Student: How does a small protein grip a surface where lysines surround greasy patches? It seems to need both matching polar groups and a close hydrophobic fit. The target is the outer membrane lipoprotein carrier protein LolA from Leptotrichiaceae.

Target sequence: MKKIFALTILLTSLNFSKTFDFLQQNFNAEIVEFSEINNKKKKKIYNLEYMPNTVKFEVLEPKLNKGEIITYSNGKKTLYSPKLKQTVEQKLSFDDTSLYSILEELSNMDKNSTYEIKNRKYIFENKVLVEIIADKYKIRFSEYIDKKPQKIQYISNYANFEYLIKY

Starting minibinder: MSEKEEAKAVIKATLANELGIEDPEEVEKLIKEREKMSPEEAEKKFLKLFKENFANEDDLRMYLALVMAAWKRLNS

Predicted starting complex, target first:
Amino acid sequence: MKKIFALTILLTSLNFSKTFDFLQQNFNAEIVEFSEINNKKKKKIYNLEYMPNTVKFEVLEPKLNKGEIITYSNGKKTLYSPKLKQTVEQKLSFDDTSLYSILEELSNMDKNSTYEIKNRKYIFENKVLVEIIADKYKIRFSEYIDKKPQKIQYISNYANFEYLIKY
Amino acid sequence: MSEKEEAKAVIKATLANELGIEDPEEVEKLIKEREKMSPEEAEKKFLKLFKENFANEDDLRMYLALVMAAWKRLNS
């Protein structure tokens, strides 16, 4: 009895300490991704299925890729192809600058964290995170609804990404 | 659709959507050029084509693995 009660209190305490409460819970969203890499522009649309330990992106557009599922779990990144009925797997690296990596970083932010961690600068306006500045890129957050950003922009010399997120 | 047709479609979709290579004649040329290569040689040629088109190494390796899986099925 007492051990179960203490565990329950600890788990609820951890949830209250996180900057982004919604990333501690399961949710679904639609993602529109605009990208430009070496002056080549692309658009993709995904269904996001978010769980704190498993994040899935199901491709809705382009039609040629519809039904492909990218899964991030256990330090691995997989891509399921329904046409091949086959999954390919890669080990995640520190240089993964995907939307997954952005969400993972936000999910680990504590309310009492410093504004500068690992040579990264976190800029807040009106107590809402608006920008992360790293050595070779920056990430901007905007169009917040219920403390959730609806727009995320990754900006670098090589690549630019814009994510429009509908919760 | 046959297994080989689906494998070819995966390669075409990846070339189009990740590399921006949509010209049907160019796509067919790229596939045909690699048809008679060893897997190692085909992978090197795809890797060379993939460079400069991904923001991170994890995406590059993931899509290269997918294309090689499809290529192996197409040329089995």

Tutor: The binder meets that surface with helix 1, helix 4 and a loop. Every structure and outcome here is a computer prediction, and none is measured.

Student: What does A9E+M62F do?

Tutor: The calculation disfavors it, so the starting design remains the current lead. In helix 1, E9 only grazes target K83, where alanine rested against it. In helix 4, F62 keeps methionine's contacts with target I70, K77 and L79 and adds T78, V88 and Q90, but binder D58, R61 and Y63 lose packing. The ring may crowd its neighbors, though this mutant cannot separate the mutations.

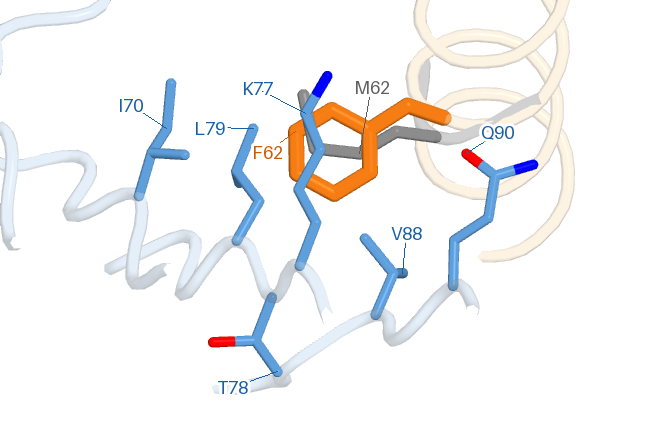
M62F beside target I70, K77, L79 and V88, with the old side chain gray, the new one orange and target residues blue. Throughout, dashed lines are the polar contacts of just the one model drawn; the text follows the consensus of the predictions, so the two can differ.

Student: And F54L, in the loop?

Tutor: It is a poorer predicted binder. F54 only brushes target I37, and leucine makes no lasting contact. Binder A55 also loses target F161, and M62 loses target I70, so the ring may support the surrounding structure.

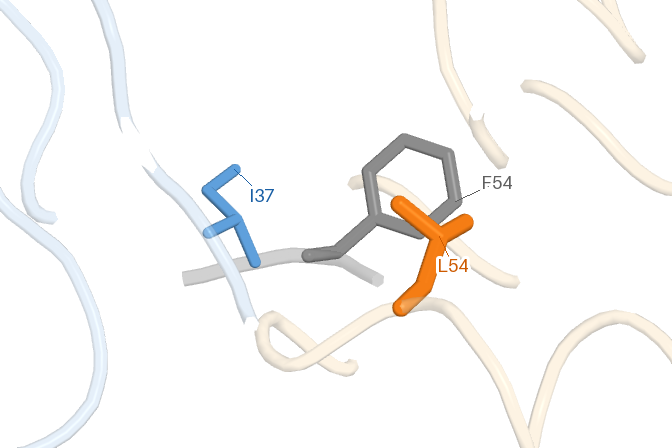
F54L near target I37.

Student: What about A9Q?

Tutor: Predicted binding is essentially unchanged, and the mutation is not kept. Glutamine lies against target K83 just as alanine does.

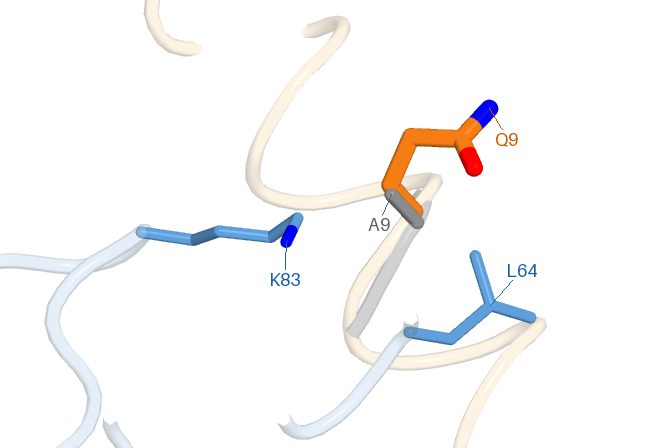
A9Q with target L64 and K83.

Student: How does A13G+D58S fare?

Tutor: It is predicted to boost binding and becomes the current lead. Glycine gives up alanine's packing against target L64. In helix 4, D58 contacted target L92 and hydrogen-bonded to S93, but sat near the negative D96. Serine instead hydrogen-bonds to target K77. Relief of charge repulsion is plausible, but neither mutation can take the credit alone.

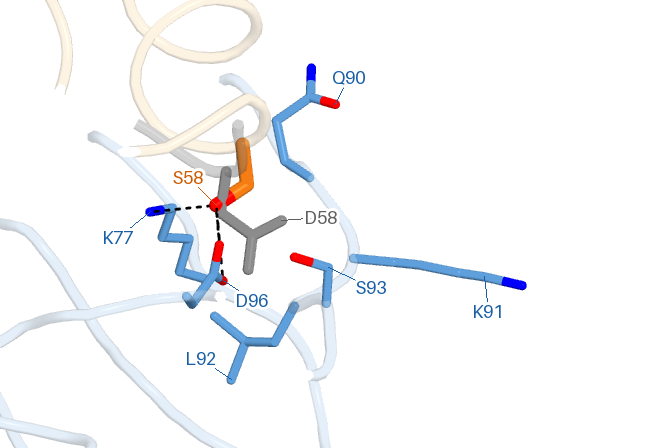
D58S among target K77, L92, S93 and D96.

Student: What happens with F54V?

Tutor: The predicted effect is negative. In the current lead, the backbone of F54 hydrogen-bonds to target Y158; valine loses that, and binder N53 loses its backbone bond to target K42. As with leucine, a smaller aliphatic side chain may not hold the loop in shape.

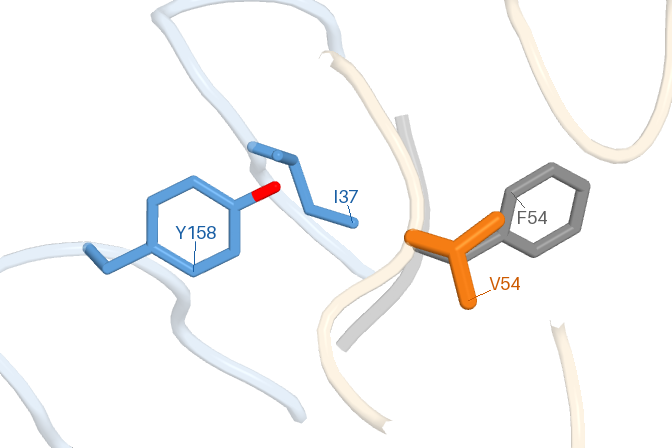
F54V near target I37 and Y158.

Student: And D59L+Y63M, in helix 4?

Tutor: This mutant is far less likely to bind, by the model. D59 formed a salt bridge with target K77, while Y63 hydrogen-bonded to target K44 and leaned on L79. The hydrophobic replacements make only glancing contacts, and neither can pair with a lysine's charged tip. That probably explains the drop, though each mutation's share is unknown.

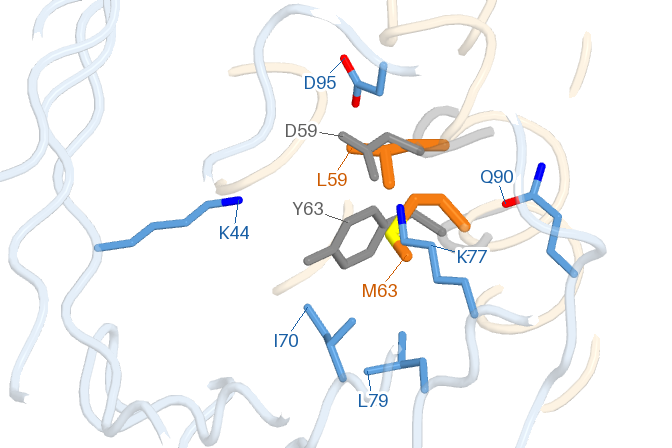
D59L+Y63M with target K44, K77, L79 and D95.

Student: What does A9E do by itself?

Tutor: The calculation is indifferent, so alanine stays. Glutamate rests against target K83 without forming a salt bridge. This points toward M62F as the burden in the earlier pair, although the background now differs.

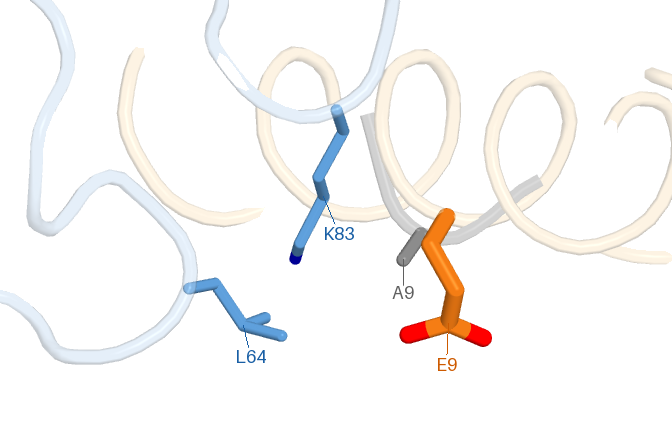
A9E beside target L64 and K83.

Student: How about E18D, in helix 1?

Tutor: It is a better predicted binder and becomes the current lead. Glutamate formed salt bridges with target K42 and K44. Aspartate keeps the K44 bridge and the backbone bond to K42, and adds a hydrogen bond to target N65. Binder G13 now bonds to N65 too, and binder N53 to target N38. The shorter side chain may let the helix settle closer, outweighing the nearby negative charge of target E68 and backbone bonds lost at binder L19 and N53.

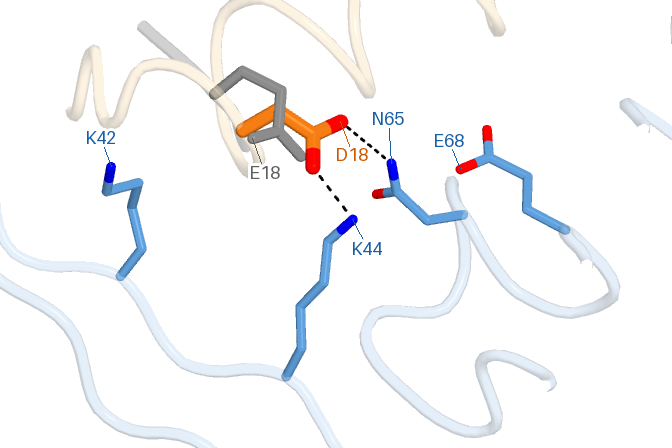
E18D among target K42, K44, N65 and E68.

Student: What comes of A55T, in the loop?

Tutor: Predicted binding holds level, and the current lead stands. Threonine keeps alanine's contact with target F161, reaches I37 and hydrogen-bonds to T97. However, binder N53, N56 and S58 each lose a hydrogen bond, so gains and losses may cancel.

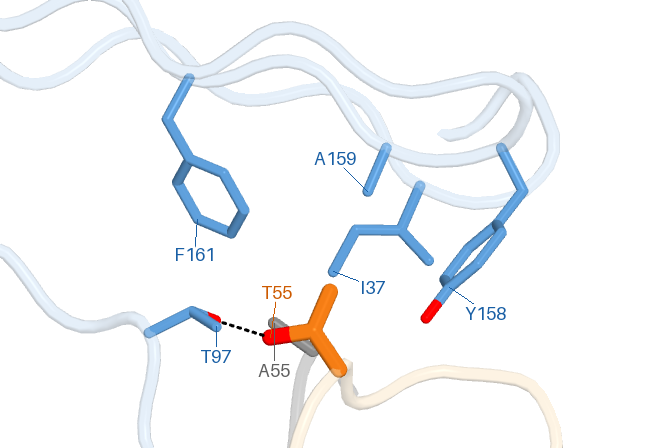
A55T with target I37, T97 and F161.

Student: And N17W+D18W?

Tutor: The calculation strongly disfavors it. Both original residues hydrogen-bonded to target N65, and D18 paired with target K44. W17 lies against target K44 and P62, while W18 hardly engages. Binder G13 and Y63 also lose their bonds to N65 and K44. Together, the bulky rings appear to dismantle a polar network.

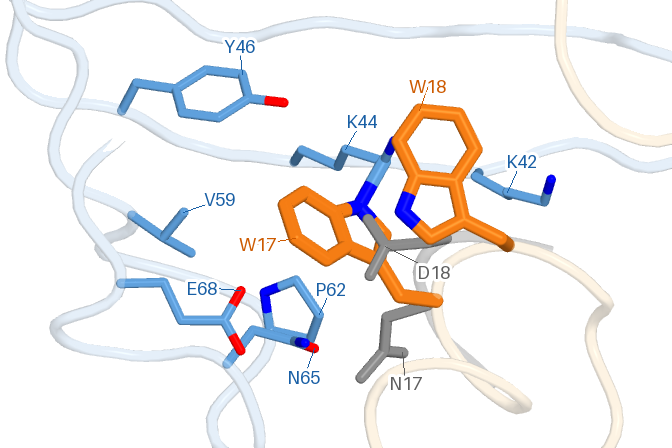
N17W+D18W around target K42, K44, P62 and N65.

Student: What about K12V+A55F?

Tutor: The predicted effect is neutral, so neither is kept. In helix 1, V12 nestles against target L64, which lysine only skimmed. F55 extends beyond target F161 to T97, S98 and Y154. The contacts do not explain why this extra packing brings no predicted gain.

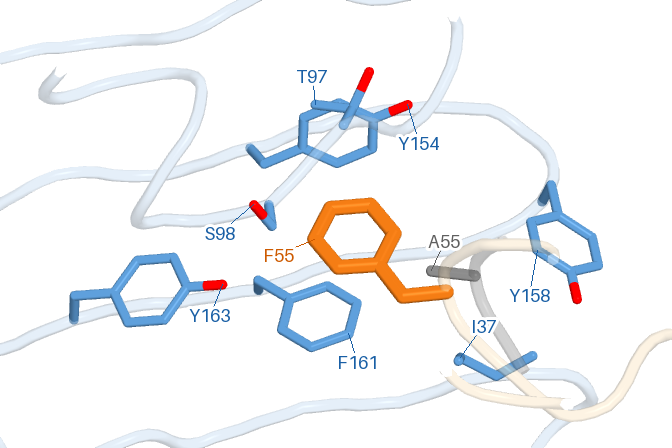
A55F among target T97, S98, Y154 and F161.

Student: How does N53Q fare, in the loop?

Tutor: It is about as likely to bind, by the model, and asparagine stays. The longer amide loses the hydrogen bonds to target N38 and K40, while binder N56 gains one to target K77, perhaps compensating.

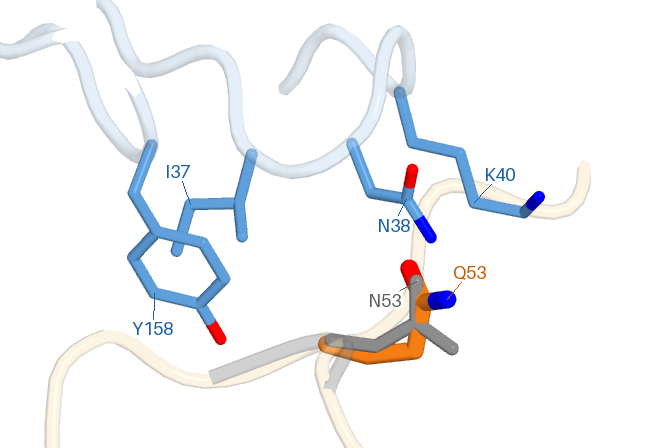
N53Q near target I37, N38, K40 and Y158.

Student: And E6P, in helix 1?

Tutor: It is predicted to diminish binding. Proline sits more closely against target K83 than glutamate did, but binder G13 and N53 lose their bonds to target N65 and N38. Proline has no backbone NH and may distort the helix.

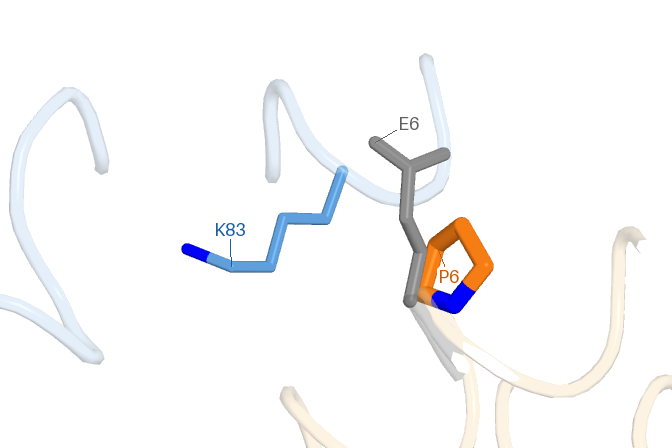
E6P beside target K83.

Student: What does E6Q+E52Q do?

Tutor: It is a poorer predicted binder. Position 6 still only grazes target K83. In the loop, Q52 loses the backbone bond that E52 made to target Y158. Removing negative charge near a lysine-rich surface might also matter.

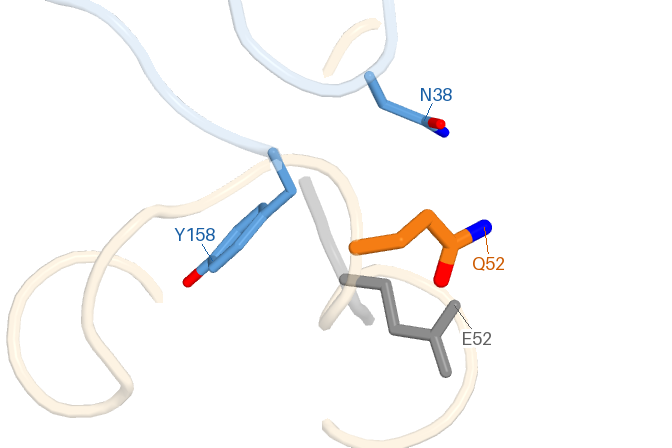
E52Q near target N38 and Y158.

Student: And E6Q+N53Q?

Tutor: The prediction hardly moves, and the current lead stays. Q6 remains marginal at target K83, and Q53 rests against target K40 in place of asparagine's hydrogen bonds. Since E6Q is tolerated here, E52Q is the likelier cause of the previous loss.

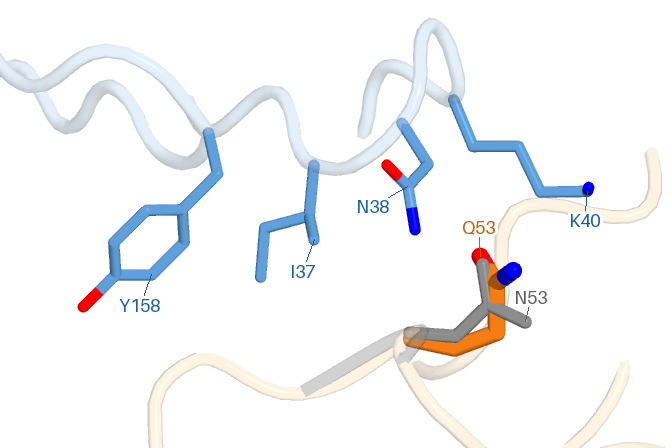
N53Q with target I37, N38, K40 and Y158.

Student: Which design comes out best overall?

Tutor: The one carrying A13G+E18D+D58S, a far better predicted binder than the start, with a confidently modelled interface.

Final sequence: MSEKEEAKAVIKGTLANDLGIEDPEEVEKLIKEREKMSPEEAEKKFLKLFKENFANESDLRMYLALVMAAWKRLNS

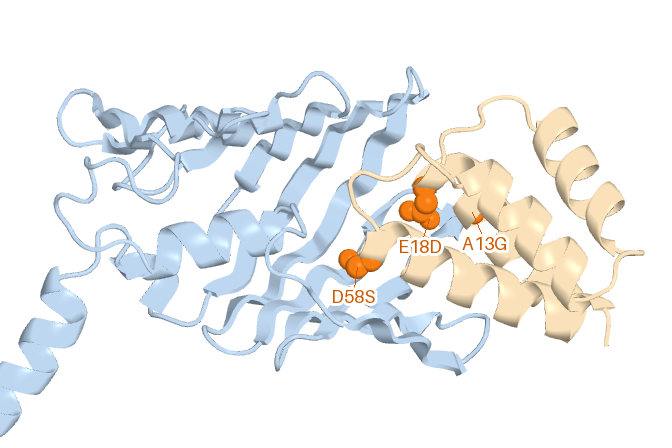
The final complex, with the target pale blue, the binder pale orange and the side chains changed from the start as orange spheres.

Student: So what does this target want from a binder?

Tutor: The predictions favor compact polar groups beside a hydrophobic center. In helix 1, binder N17 and D18 serve target N65 and K44, helped by the backbone of G13. In helix 4, they favor a neutral S58, tested only alongside G13, an acidic D59 for target K77, and Y63 for target K44. Binder M62, A65, L66 and A70 cover target I70, L79, V88 and L84, and binder R73 bonds to target Q86, though of these only M62 was varied. In the loop, the predictions favor keeping aromatic F54 and probably acidic E52, while positions 53 and 55, like 9 in helix 1, tolerate the substitutions tried.

They argue against proline at 6, probably against a ring at 62, and most strongly against hydrophobic replacement of the 17 and 18 pair or the 59 and 63 pair.